Designing a minibinder against elongation factor P

The binder covered a patch of beta strands and adjoining loops on elongation factor P from a Candidatus Saccharibacteria bacterium. Tyrosine, leucine and methionine side chains lay there among polar and acidic ones. All structures and outcomes described here were computed, and none was measured in an experiment.

Target sequence: MYNPTDLRKDTLIDLDGKPYKVIEYAQKQMGRGGSIVNTKLKNMINGSVVDKTFRNDARISPADISRQKVQYLYSSGDTLSLMDTESYETIDLPLSTDENIPKYILEGGEIDALMFDDKIIGFEWPKNVFLKVTQAPGGDKGNSTSSSTKEVELETGIKVQAPQFIKVGDSLKVDTRTGAYLERAK

Starting binder, a helical protein of 68 residues: GDEEKPEAFIRSKRLRQSVKAAFREQGDRQMATIVMIMDEMDDEQRAKVIKNMTPKRLSKLLAAIAAQ

At the start, the binder's helix 3 (R29, Q30, T33, I34 and I37) lay across target Q71, L73, Y74, S81, M83, E107 and G108. Binder M41, in the following loop, joined K48 and V49 of helix 4 around target Y88. Binder N52 hydrogen-bonded to the backbone of target S87, and R57 in helix 5 to target T90. Each design was made from, and compared with, the best one so far, called the incumbent.

In silico, the R29H variant's affinity was on par with the incumbent's. The helix 3 arginine had rested against target Y74 and formed a salt bridge with target E107. Histidine kept only the tyrosine contact, which suggested that the charge pair contributed little. The mutation was not kept.

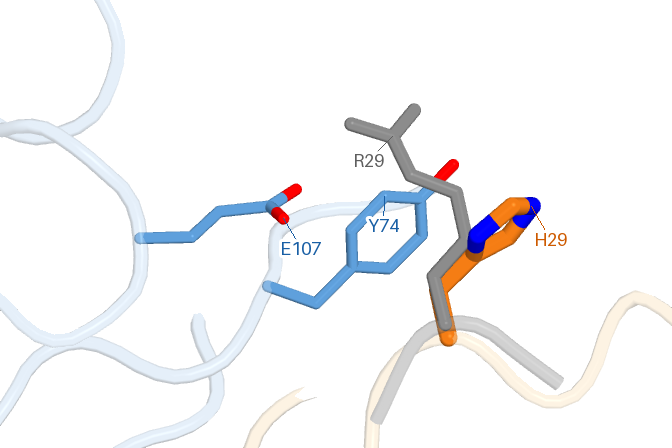
R29H beside target Y74 and E107, with the old side chain gray, the new one orange and target residues blue, as in all close-ups. The close-ups each come from a single predicted structure, whose polar contacts are dashed; the text counts only contacts that most of the models share.

When it came to T33V, Q45F and R57S together, predicted binding got far worse, and the binder could not be placed reliably. Previously, T33 had hydrogen-bonded to the backbone of target L73, Q45 in helix 4 had grazed target Y88, and R57 had bonded to target T90. Valine lacks threonine's hydroxyl and serine has far less reach than arginine, but no single mutation could be blamed.

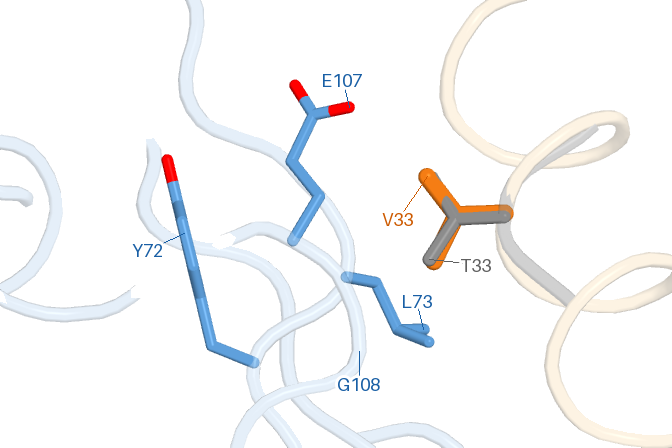
T33V, laid onto the earlier design's pose, with target Y72, L73, E107 and G108.

Following R29F, modelled binding was essentially unaltered. Like histidine, phenylalanine stayed against target Y74 and gave up the salt bridge, while binder M36 gained a contact with target E107. A ring seemed to serve about as well as arginine here, and the incumbent stood.

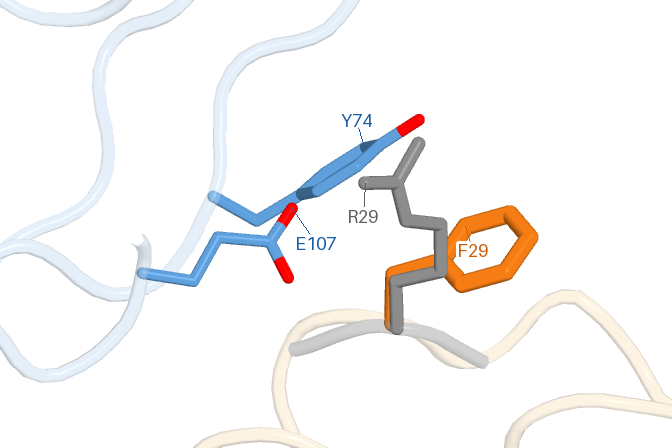
R29F with target Y74 and E107.

The variant with I37N, N52S and R57Q showed a loss in predicted affinity. Binder I37 had nestled against target Q71, M83 and G108, whereas asparagine offered only a hydrogen bond to Q71. S52 kept the bond to the target S87 backbone and also reached Y88, and Q57 still bonded to target T90 but no longer lay against it. Losing the isoleucine's nonpolar bulk was a plausible cause, though it was not tested alone.

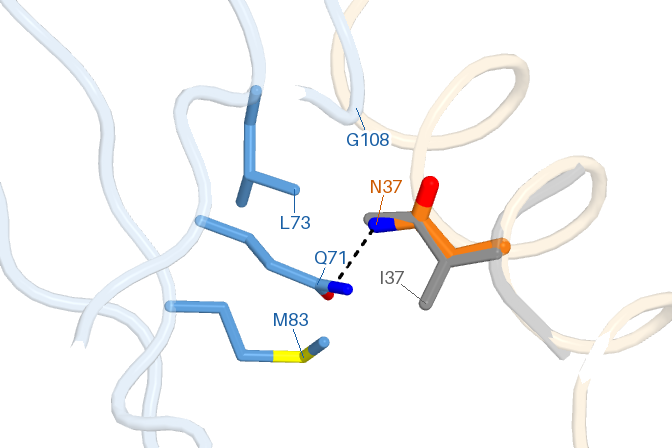
I37N with target Q71, L73, M83 and G108.

In silico, the affinity of the M41Y and K51R variant improved over the incumbent's. The loop methionine had touched only target Y88. Tyrosine kept that contact, added target M83 and hydrogen-bonded to target Q71, as suits a ring with a polar tip. Position 51 in helix 4 had no lasting target contact before or after, so Y41 was the likelier, though unproven, source of the gain. Both mutations were carried forward.

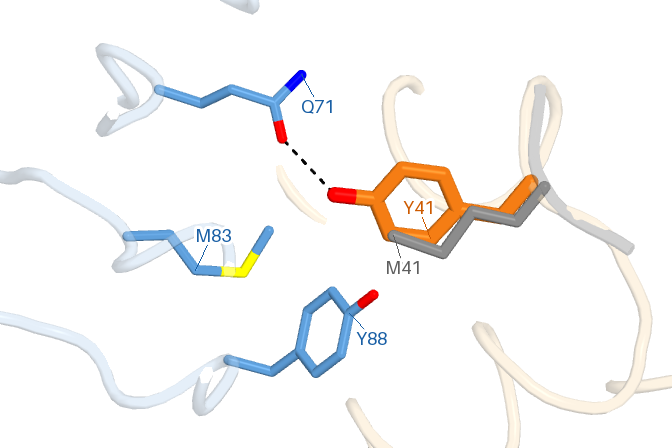
M41Y with target Q71, M83 and Y88.

As for R57Y, predicted binding stayed about where it was. The tyrosine leaned on target T90 without arginine's hydrogen bond, while binder V49 picked up target M83 and binder N52 picked up target E89. These contacts may have offset the lost bond, or the bond may have mattered little. The incumbent was retained.

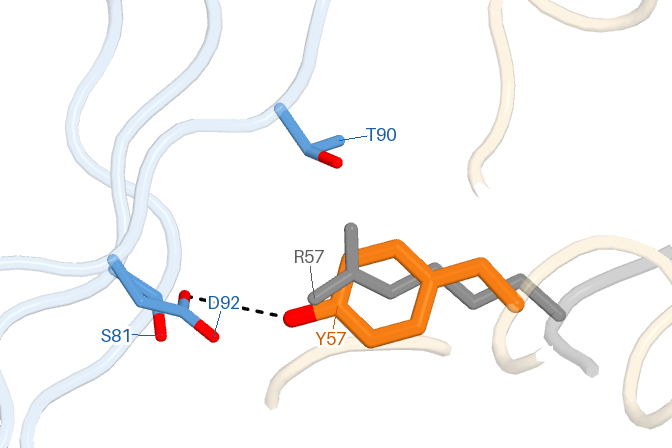
R57Y with target S81, T90 and D92.

Following N52A, modelled binding was greatly enhanced. The helix 4 asparagine had bonded to the backbone of target S87, and alanine exchanged that for contact with target Y88. A methyl group probably fitted beside the ring without the cost of taking an amide out of water, and alanine also favors helices. This design became the incumbent.

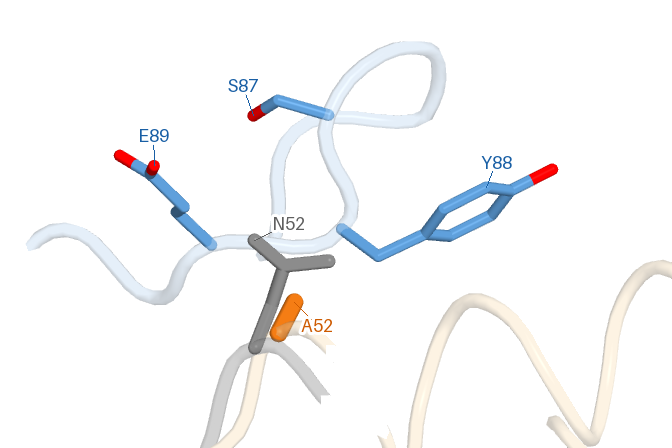
N52A with target S87, Y88 and E89.

The variant combining Q30L and I37M in helix 3 showed a large loss in predicted affinity. L30 stayed against target L73 and Y74 but could not make glutamine's hydrogen bond to target S81. M37 kept the isoleucine's partners and added L73. Binder I34 and V49 gained target M83 and Q45 settled against target Y88, while Y41 lost M83. The added nonpolar contact evidently did not compensate, perhaps for the missing bond or the displaced tyrosine.

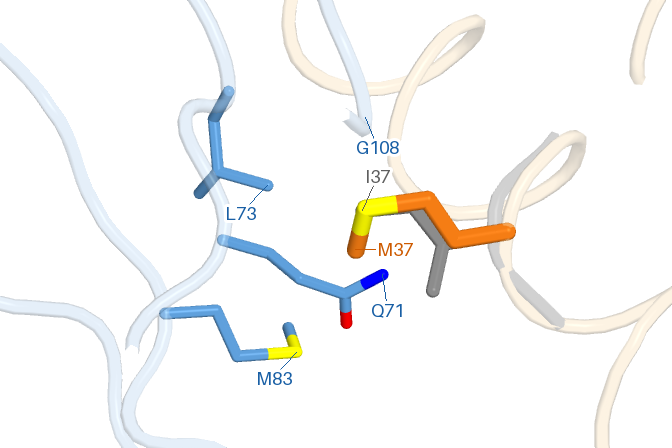
I37M with target Q71, L73, M83 and G108.

In silico, the affinity of the Q45I and K48S variant declined steeply relative to the incumbent's. In helix 4, I45 met target Y88 more fully than glutamine had, and S48 still touched that ring, as lysine had. Farther away, binder R57 stopped resting against target T90. Serine may have covered the ring less well than lysine's long chain, but the contacts did not explain so large a drop.

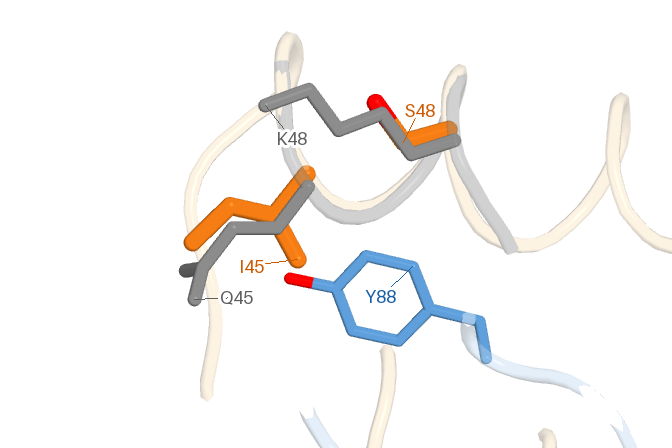
Q45I and K48S with target Y88.

When it came to Q30H, I37E and R57H, predicted binding got far worse, and no dependable arrangement of the complex emerged. The mutations replaced the binder's hydrogen-bond partners for target S81 and T90 and put a carboxylate where isoleucine had met target Q71, M83 and G108. Burying a charge there would be expected to be costly, although the three effects could not be separated.

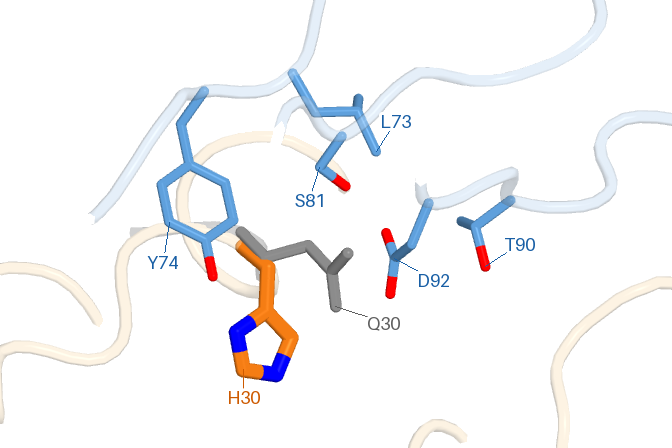
Q30H, laid onto the earlier design's pose, with target L73, Y74, S81, T90 and D92.

Following I37L and V49F, modelled binding was sharply reduced. L37 kept target Q71 and G108 but lost M83. In helix 4, F49 reached M83 in addition to valine's partner, target Y88, and binder Y41 lost its own M83 contact. The larger ring may have crowded its neighbors away from the methionine, or leucine's different branching may have fitted poorly.

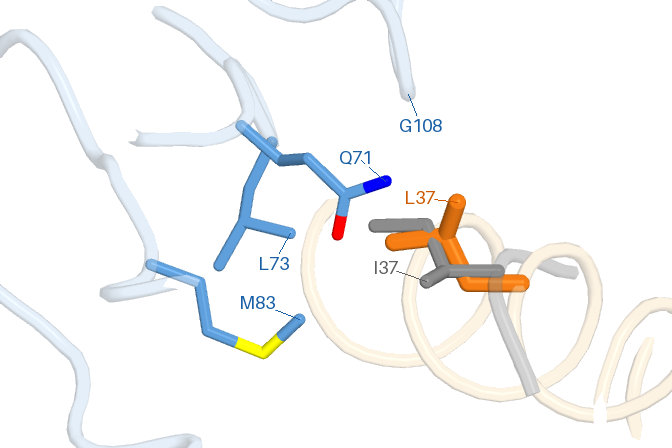
I37L with target Q71, L73, M83 and G108.

Variant A52Y showed a large loss in predicted affinity. Tyrosine retained alanine's contact with target Y88 and extended to target E89. Reaching farther did not help, probably because the ring was too bulky for helix 4 to sit as it had.

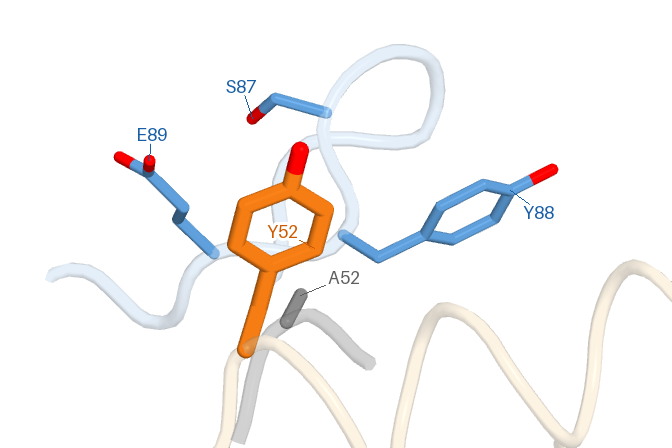
A52Y with target S87, Y88 and E89.

In silico, the A52G variant's affinity fell far below the incumbent's. Without the methyl group, position 52 lost its hold on target Y88, and glycine may also have loosened the helix. Taken with the asparagine and tyrosine results, this pointed to a site suited to a small nonpolar side chain.

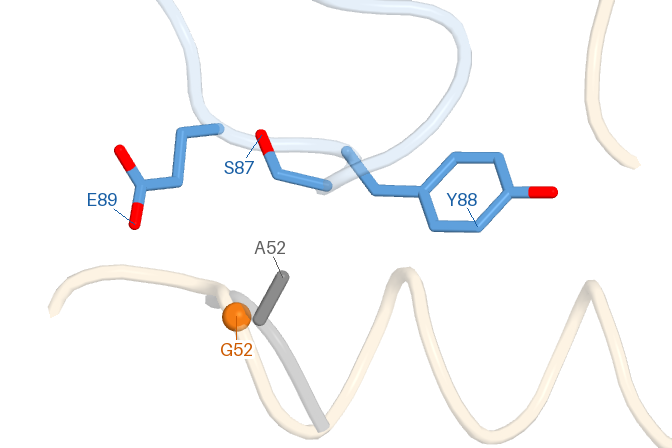
A52G with target S87, Y88 and E89.

With R29Y, M36Q and V49K, predicted binding got much worse, and the binder's position became uncertain. In the incumbent, R29 had met target Y74 and E107, M36 in helix 3 had lain against E107, and V49 against target Y88. Because other rings had been tolerated at position 29, suspicion fell more on the polar replacements, especially a charged lysine in place of valine.

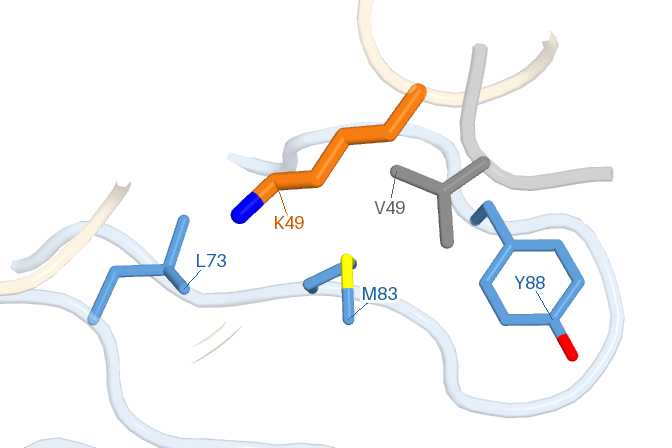
V49K with target L73, M83 and Y88.

Following A63E, modelled binding was effectively unaltered. Neither residue at this helix 5 position made a lasting target contact, so the new charge presumably remained in solvent. The mutation was not adopted.

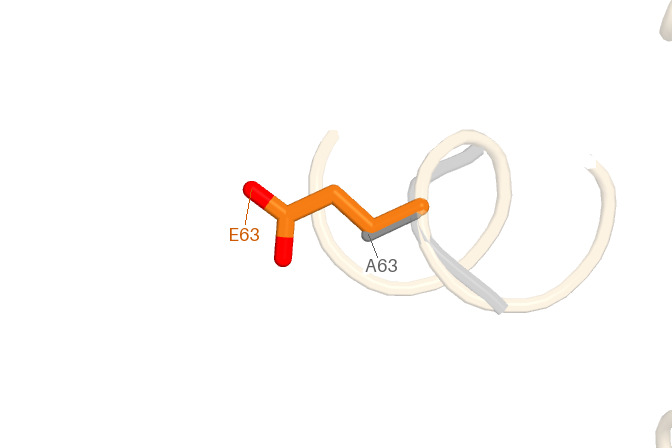
A63E, with no target residue close enough to be drawn.

The variant with R29K, M36E and Y41K showed a large loss in predicted affinity. K29 kept target Y74 but lacked the salt bridge to target E107, and E36 lost methionine's contact with E107, possibly through repulsion between like charges. K41 only brushed target Q71 and Y88, giving up tyrosine's hydrogen bond and its M83 contact. Since the salt bridge had seemed dispensable, positions 36 and 41 were the likelier causes.

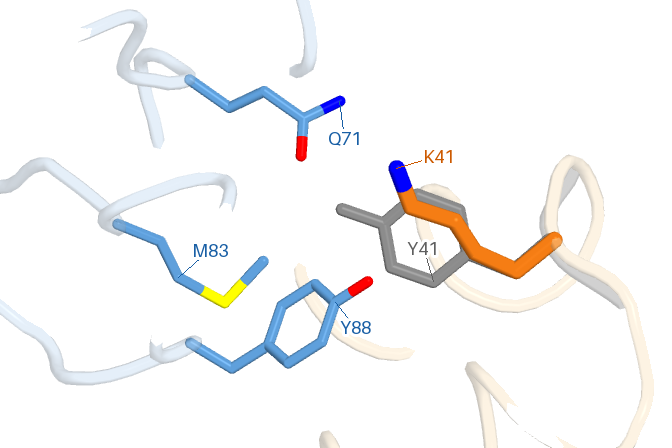
Y41K with target Q71, M83 and Y88.

In silico, the affinity of the K20M, A21S and R57Q variant improved over the incumbent's. Positions 20 and 21 in helix 2 had no lasting target contact before or after. Q57 kept the hydrogen bond to target T90 without arginine's close packing. The contacts did not account for the gain, and R57Q had also appeared in a design that fared worse, so it could not be credited alone. All three mutations were carried forward.

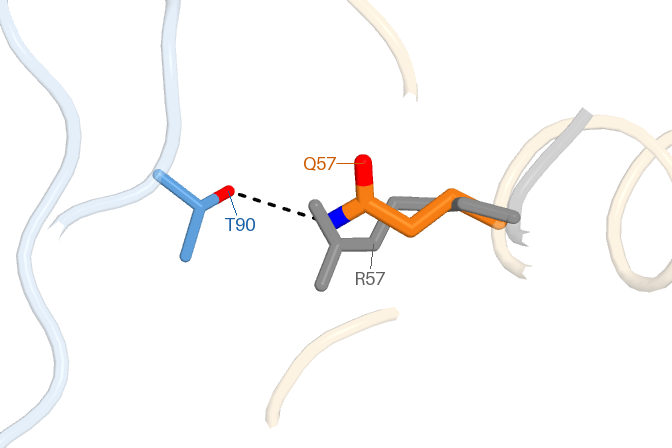
R57Q with target T90.

When it came to I34M and K48R, predicted binding got far worse, with no trustworthy placement of the binder. I34 in helix 3 had lain against target L73, and K48 against target Y88. Both substitutions looked conservative, but methionine is unbranched and arginine has a broader tip, and either might have disturbed a close fit.

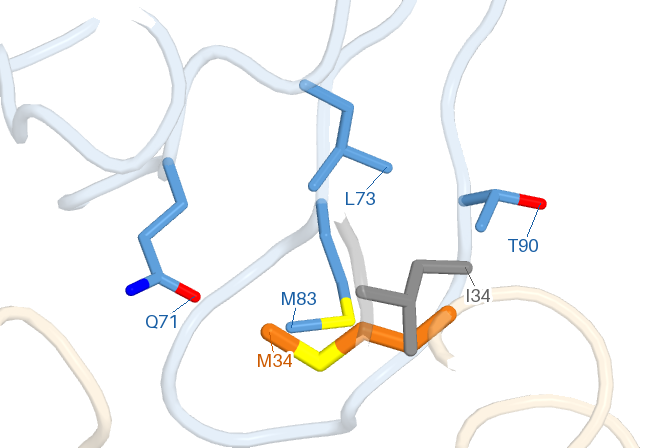
I34M with target Q71, L73, M83 and T90.

The best design overall carried K20M, A21S, M41Y, K51R, N52A and R57Q. It was predicted to bind far better than the starting design, and its interface was modelled with confidence.

Its sequence: GDEEKPEAFIRSKRLRQSVMSAFREQGDRQMATIVMIMDEYDDEQRAKVIRAMTPKQLSKLLAAIAAQ

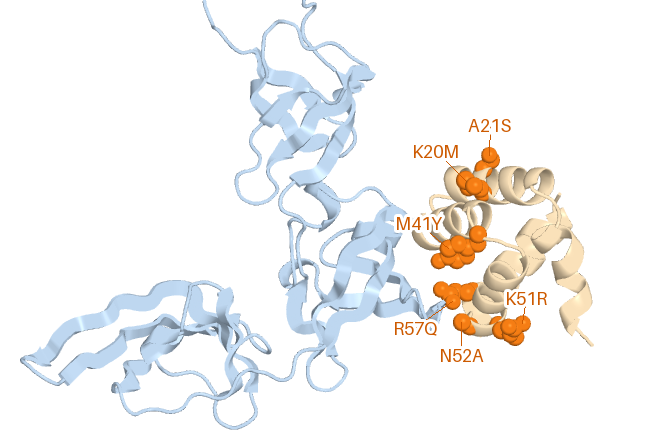
The whole final complex, with the target pale blue, the binder pale orange and side chains that differ from the start as orange spheres.

The predictions favored a binder that fitted closely around target Y88, M83 and L73. The clearest preference was for alanine at binder position 52, beside Y88, where asparagine, tyrosine and glycine all did much worse. Tyrosine at binder position 41 appeared to suit the span from target Q71 to M83 and Y88, with binder K48 and V49 flanking Y88. In helix 3, the favored designs kept branched, nonpolar I34 and I37, M36 against target E107, and the hydrogen bonds from Q30 to target S81 and from T33 to the target L73 backbone. Apart from position 52, these preferences rested on combined mutations and were less certain.

There was more freedom at binder position 29, which accepted arginine, histidine or phenylalanine against target Y74, at position 57, which accepted arginine, glutamine or tyrosine by target T90, and at position 63, away from the interface. The predictions argued against designs that made positions 36, 37 or 49 polar or charged, put lysine at 41, or enlarged 52. Even mild swaps among the closely packed residues accompanied large predicted losses, and extra contacts alone were a poor guide to improvement.